# A helical minibinder against a bacterial TIGR00725 family protein

A tyrosine stands at one end of the binding site on this bacterial TIGR00725 family protein, and both helices of a 65-residue minibinder gather around its ring. All structures and shifts in binding described here are computed predictions, not experimental observations.

Target sequence: MKRRKIIAVIGGAEASDKYLTIAEEVGSLIAKGNAILVTGGMGGVMTSASKGAKEANGLVIGILPTLERESANPYVDIPIVTGLSQARNLIIARTCDCAIAINGKYGTLSEIAYCLMYDVPVIGIDTWKIDAPIIEAKNAAEAVELAFKAIS

Starting binder: RGARIIRMLKAALQQVKSDLANSSDALDREDLRDHIEDLKVLIVLAKALQEEERRRNGLGGHHNN

The predicted pose of the binder on its target:
Amino acid sequence: MKRRKIIAVIGGAEASDKYLTIAEEVGSLIAKGNAILVTGGMGGVMTSASKGAKEANGLVIGILPTLERESANPYVDIPIVTGLSQARNLIIARTCDCAIAINGKYGTLSEIAYCLMYDVPVIGIDTWKIDAPIIEAKNAAEAVELAFKAIS
Amino acid sequence: RGARIIRMLKAALQQVKSDLANSSDALDREDLRDHIEDLKVLIVLAKALQEEERRRNGLGGHHNN
Repeated sequence: MKRRKIIAVIGGAEASDKYLTIAEEVGSLIAKGNAILVTGGMGGVMTSASKGAKEANGLVIGILPTLERESANPYVDIPIVTGLSQARNLIIARTCDCAIAINGKYGTLSEIAYCLMYDVPVIGIDTWKIDAPIIEAKNAAEAVELAFKAIS
Repeated sequence: RGARIIRMLKAALQQVKSDLANSSDALDREDLRDHIEDLKVLIVLAKALQEEERRRNGLGGHHNN
């Protein structure tokens, strides 16, 4: 029995309009590919990706760092409350089949590290250039194509 | 692969510590301290996972200094 794929979107809680637009497109394409979107459930890239997925009739899971599910952005269908702060990123990494990282700063680097430690493929758009196996994509369409290829 | 991830995390920790030393904004400093603690936890976890993998592969208990 083959279960529905889960793709994480990783990125800053604050981001420029460029990356918010990219995130929304990524979320939409994930949903159109019939995969479940998972994020940290908060703002910025997480909100934009969630919005894109919802507008494409996708299912959105938020793994929240907080103690209250009301802290989730408005596009999360299933808020999972953890109270684990940054450590909740382990749960995202252990839940998803692969991750798409969109730009981001130290919080995004932390999320990438969790994925890499558990052999979860990471596709990056204008994100950290590090000595680690991140698959680079130049836009949303390529990133989602690579994500589905990595988990096929 | 474990060693590469640990090197990356240690380099990031040093960079965040440097940013903290050069920051005067109270909110930025608080955010950077949170990242330092997160990276410390990550390094501990990465080392534990590397050691467990080594035990399973029969390579013995290698400990990083």

That tyrosine is the target's Tyr106. From it, a helix runs past Leu109, Ser110, Ala113 and Tyr114 to Met117 and Tyr118, flanked by Gln86 and by a loop carrying Ile130 and Asp131. Each trial alters the incumbent, the best binder so far, and is judged against it.

## The exposed surface and the hydrophobic patch

What does E30A do, given that the binder's Glu30 has no lasting contact with the target? The ranking is essentially unmoved, and the change is not kept. Alanine makes no lasting contact either, so the target probably has little way to sense the difference.

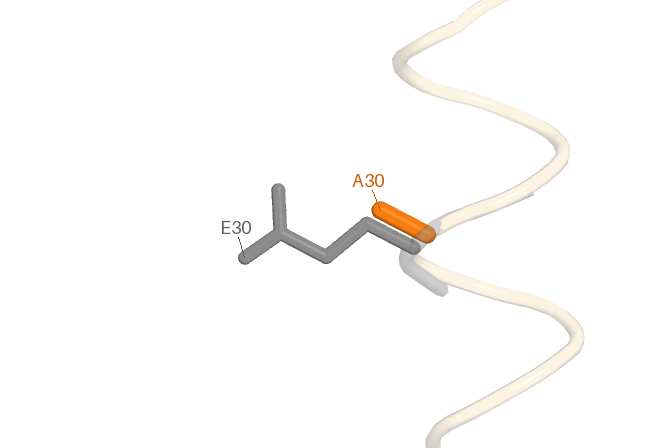
E30A, with no target residue near enough to draw; close-ups show the old side chain in gray, the new in orange and target residues in blue. These views use one predicted model apiece and draw its polar contacts as dashes; the text goes by what most predictions agree on, which may be fewer bonds.

How about M8Q, where the binder's Met8 rests against the target's Leu109, Ala113 and Ile130? This is computed to be strongly unfavorable, and the binder can no longer be placed reliably. Glutamine is close to methionine in size, so the likely cost is burying a polar amide among nonpolar side chains.

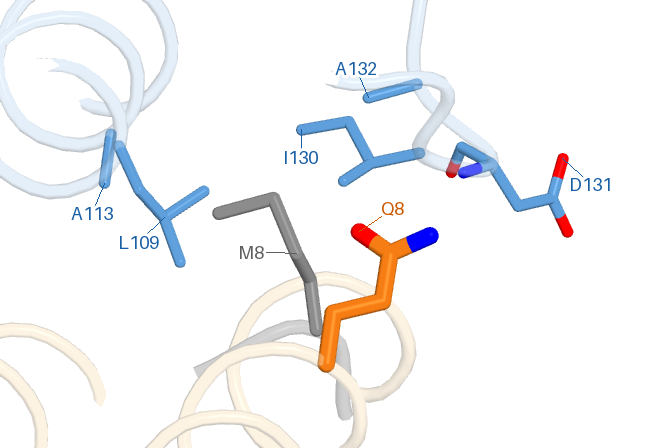
M8Q beside the target's Leu109, Ala113 and Ile130.

What follows from V16M+L49F, which enlarges the binder's Val16, on the target's Tyr106, and Leu49, on Met117 and Tyr118? The pair ranks worse. Its bound arrangement is uncertain, so crowding at either end of the site is only a guess.

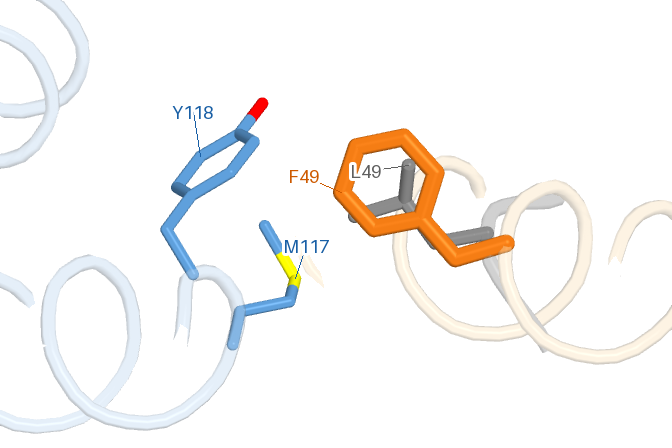
L49F with the target's Met117 and Tyr118.

And M8Y+L45F, which puts rings in place of the binder's Met8, in its nonpolar patch, and Leu45, on the target's Tyr114 and Met117? It is predicted to impair binding and yields no dependable complex. Rigid rings may fit less readily than the aliphatic chains, though either change could be responsible.

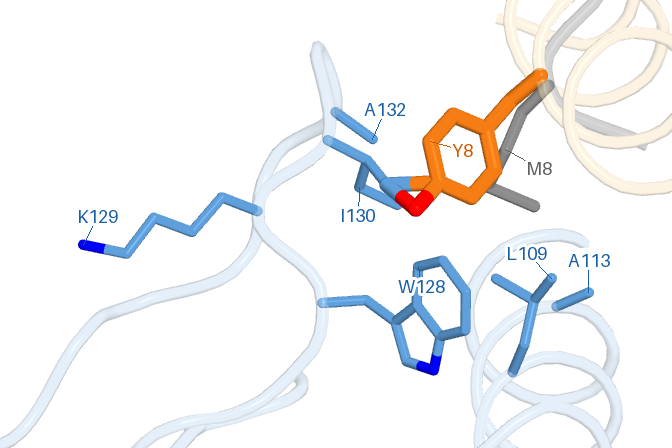
M8Y among the target's Leu109, Ala113, Trp128 and Ile130.

## Tyr106 and the helix beyond it

The binder's Asp19 touches and hydrogen-bonds to the target's Tyr106, so what happens with D19N? The variant ranks worse, with its position on the target unresolved. Asparagine keeps the shape but drops the charge, which suggests that a carboxylate is the better partner for the tyrosine hydroxyl.

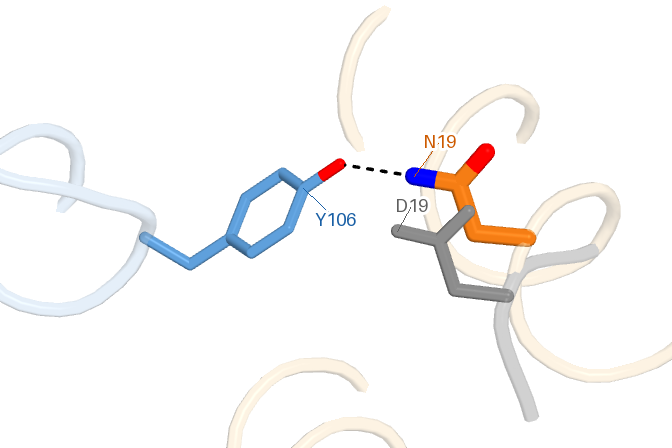
D19N next to the target's Tyr106.

How does V16M+L42M fare, with methionines replacing the binder's Val16, on the target's Tyr106, and Leu42, on Ser110 and Tyr114? It is computed to be unfavorable. Both new side chains keep those partners, and Met42 also reaches Ala113. However, the binder's Arg7 loses its salt bridge to Asp131 and its Leu45 leaves Tyr114, losses that may outweigh the gain.

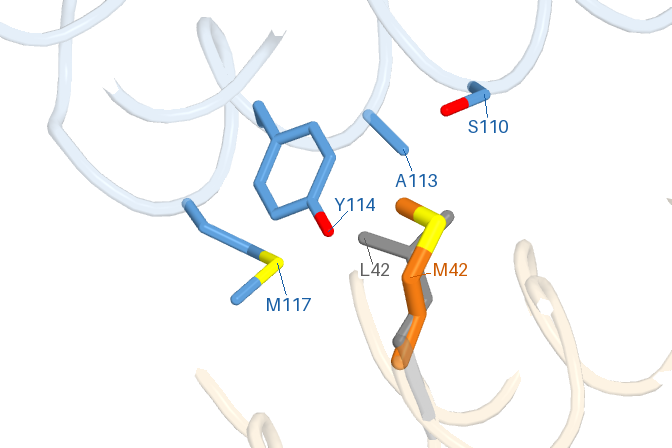
L42M against the target's Ser110, Ala113, Tyr114 and Met117.

What of L45I+A46V, where the binder's Leu45 lies on the target's Tyr114 and Met117, and its Ala46 on Met117? The prediction is impaired binding, without a trustworthy structure. Both replacements branch close to the backbone, which could strain the helix or crowd Met117.

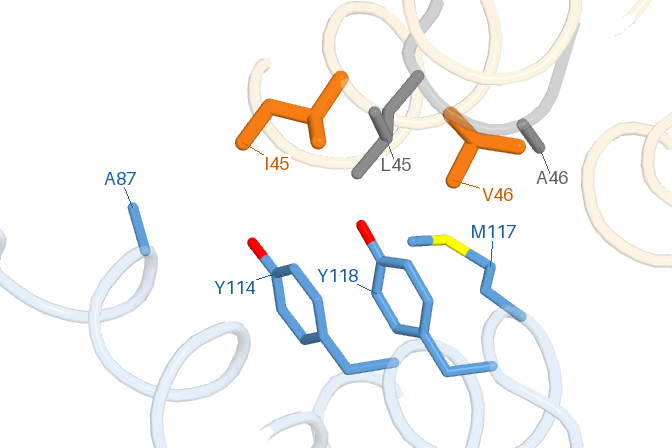
L45I+A46V near the target's Tyr114, Met117 and Tyr118.

The binder's Ile5 covers the target's Leu116 and Met117, while its Asp38 touches Gln86 and hydrogen-bonds to Ser110. Where does I5R+D38E land? It ranks far worse, and no clear binding mode emerges. A charge on that greasy surface is a plausible cause, but the longer acid at position 38 could also contribute.

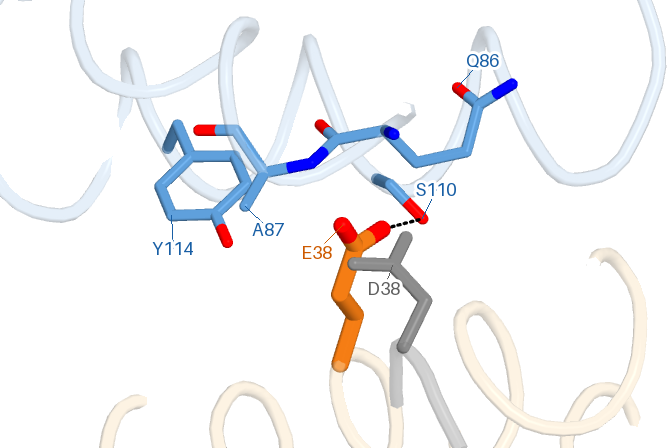
D38E with the target's Gln86, Ala87, Ser110 and Tyr114.

What comes of R4L+A12L, when the binder's Arg4 leans on the target's Asp131 and its Ala12 only grazes Leu109? The combination is computed to be unfavorable and leaves the docking in doubt. Leucine may be a poor neighbor for the aspartate, or too bulky at position 12.

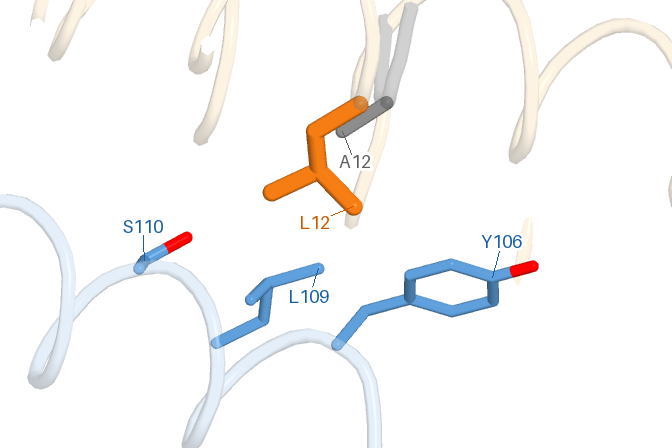
A12L facing the target's Tyr106, Leu109 and Ser110.

## The rim and the center

The binder's Arg1 forms a salt bridge with the target's Asp119, so what does R1Q do? Predicted binding is about the same, and the starting design remains the incumbent. Gln1 finds no stable partner, the binder's Arg7 loses its bridge to Asp131, and its Asp19 lies less closely against Tyr106. These rim salt bridges probably add little, as is common where water competes for the charges.

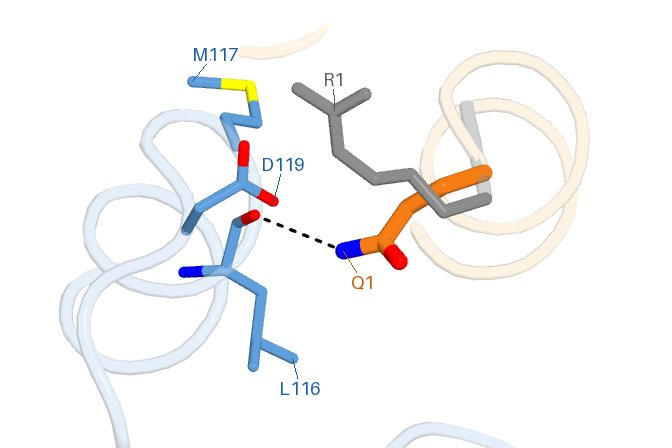
R1Q near the target's Leu116, Met117 and Asp119.

What should we expect from L39F, given that the binder's Leu39 makes no consistent contact with the target? It ranks far better and becomes the incumbent. Phe39 lies against the target's Tyr106, Leu109 and Ser110, apparently filling space that leucine could not. The binder's Arg4 also gains contact with Ala132 and its Leu42 with Ala113, while its Asp38 gives up the hydrogen bond to Ser110.

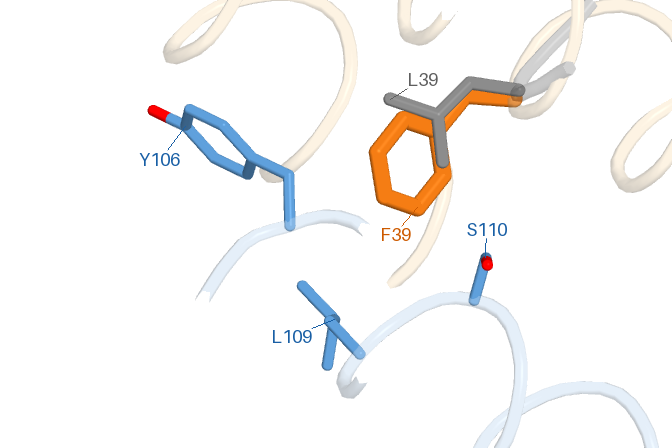
L39F with the target's Tyr106, Leu109 and Ser110.

With Phe39 in place, what is the effect of V16L+L45A, which enlarges the binder's Val16 on the target's Tyr106 and trims its Leu45 on Tyr114 and Met117? It is predicted to impair binding. Leu16 still meets Tyr106, but Ala45 merely brushes Met117. The binder's Arg4, Met8 and Gln15 also slip from Ala132, Ala113 and Tyr106, respectively. Lost nonpolar coverage at position 45 is a likely cause, though it is not tested alone.

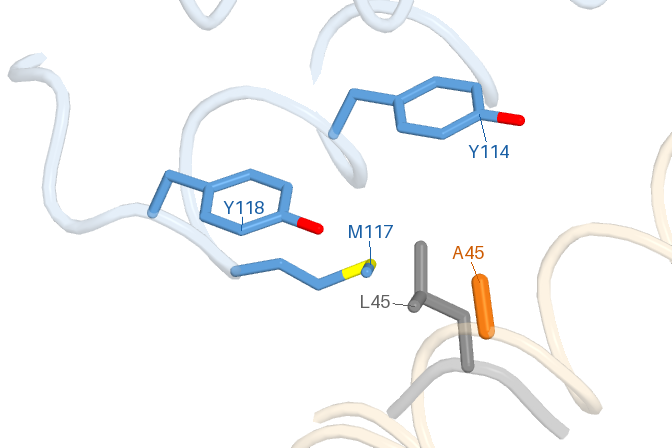
L45A beside the target's Tyr114, Met117 and Tyr118.

## Around Ile130 and the tyrosines

In the incumbent, Met8 sits on the target's Ala113 and Ile130, and Gln15 on Tyr106. How does M8G+Q15M compare? It ranks worse. Met15 touches the target's Tyr106 and Trp128 and makes a backbone hydrogen bond with Tyr106, but Gly8 holds on to nothing. Glycine probably leaves a cavity and loosens the helix, masking any benefit from Met15.

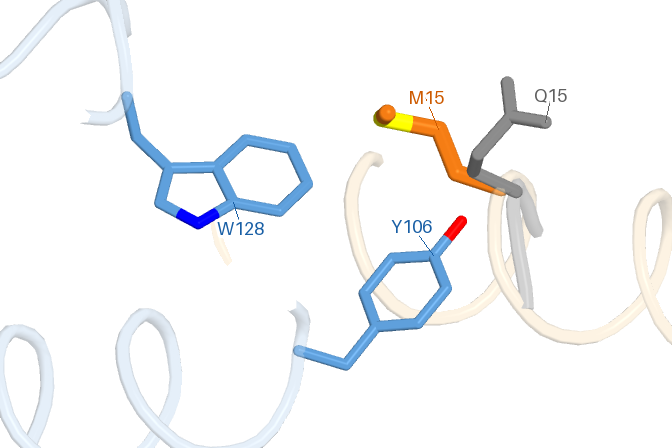
Q15M with the target's Tyr106 and Trp128.

What about M8G+H35D, which removes the same methionine and replaces the binder's His35, another neighbor of the target's Tyr106? This pair is computed to be highly unfavorable. Gly8 is again out of contact, while Asp35 still touches Tyr106. The steeper drop than with M8G+Q15M suggests that aspartate covers the ring less well than histidine, or that Met15 offers some compensation.

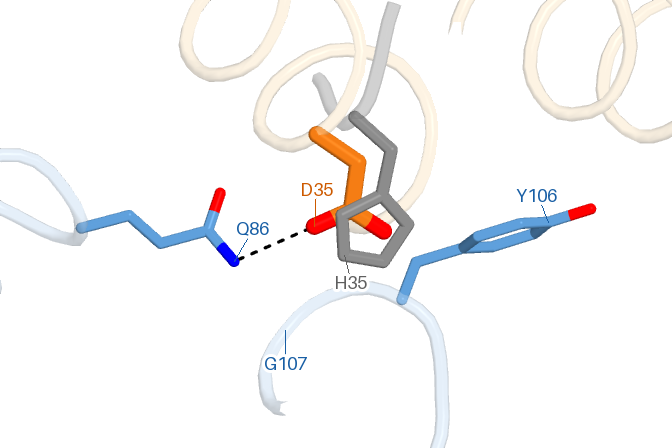
H35D near the target's Gln86, Tyr106 and Gly107.

Where does M8F+F39Y fall, altering the binder's Met8, on the target's Ala113 and Ile130, and Phe39, on Tyr106, Leu109 and Ser110? It ranks worse than the incumbent. Phe8 keeps methionine's partners. Tyr39 hydrogen-bonds to the target's backbone at Tyr106 and Ser110 and still touches Leu109 and Ser110, but no longer nestles against Tyr106. The new bonds may not repay the cost of burying a hydroxyl, or Phe8 may fit awkwardly.

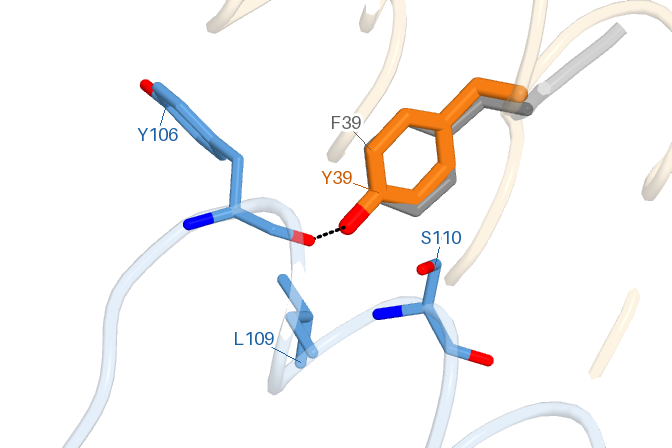
F39Y against the target's Tyr106, Leu109 and Ser110.

What does V16I+D38H bring, with the binder's Val16 on the target's Tyr106 and its Asp38 now touching only Gln86? It is predicted to improve binding, and both changes are kept. Ile16 stays on Tyr106, while His38 spans Gln86, Ala87 and Tyr114 and hydrogen-bonds to Tyr114. The binder's Gln15 leaves Tyr106 and its Leu42 leaves Ala113. Histidine's wider reach could explain the gain, but isoleucine's share cannot be separated out.

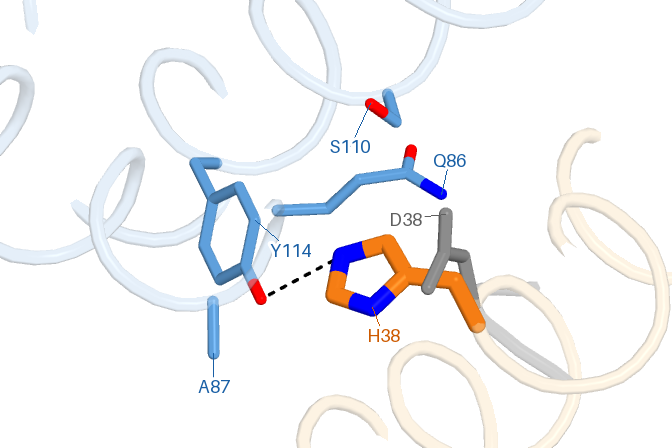
D38H among the target's Gln86, Ala87, Ser110 and Tyr114.

## The whole interface

The best design of the series carries V16I+D38H+L39F. It ranks far better than the start, and its interface is predicted with confidence.

Final binder: RGARIIRMLKAALQQIKSDLANSSDALDREDLRDHIEHFKVLIVLAKALQEEERRRNGLGGHHNN

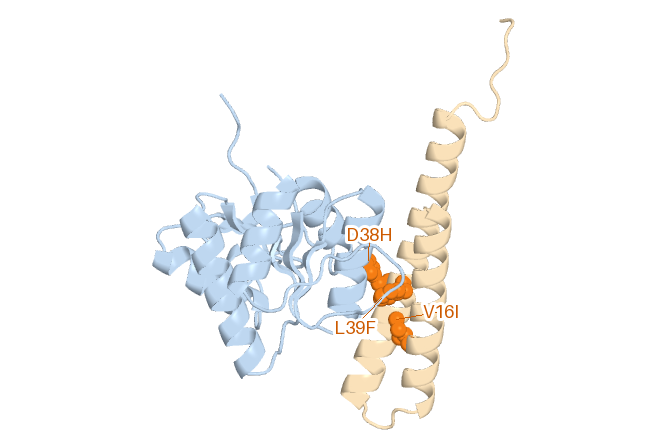
The final complex, with the target in pale blue, the binder in pale orange and the side chains of V16I+D38H+L39F as orange spheres.

What, then, does this target want from a binder? The predictions most clearly favor phenylalanine at binder position 39, against the target's Tyr106, Leu109 and Ser110. Around Tyr106 they prefer aspartate to asparagine at 19, and the best design completes the enclosure with Ile16, Leu32 and His35. Histidine at 38, tested only alongside Ile16, offers the target's Tyr114 both a ring and a hydrogen bond.

Elsewhere, the favored binder keeps a flexible, nonpolar methionine at 8 and lays aliphatic side chains at 5, 42, 45, 46 and 49 along the target's helix, around Met117. Its charges at 1 and 30 appear dispensable. The predictions argue against a polar amide at 8 and, less firmly because the changes come in pairs, against glycine or rings at 8, a charge at 5, an acid at 35, a hydroxyl on the ring at 39, and replacing the leucines at 42, 45 and 49.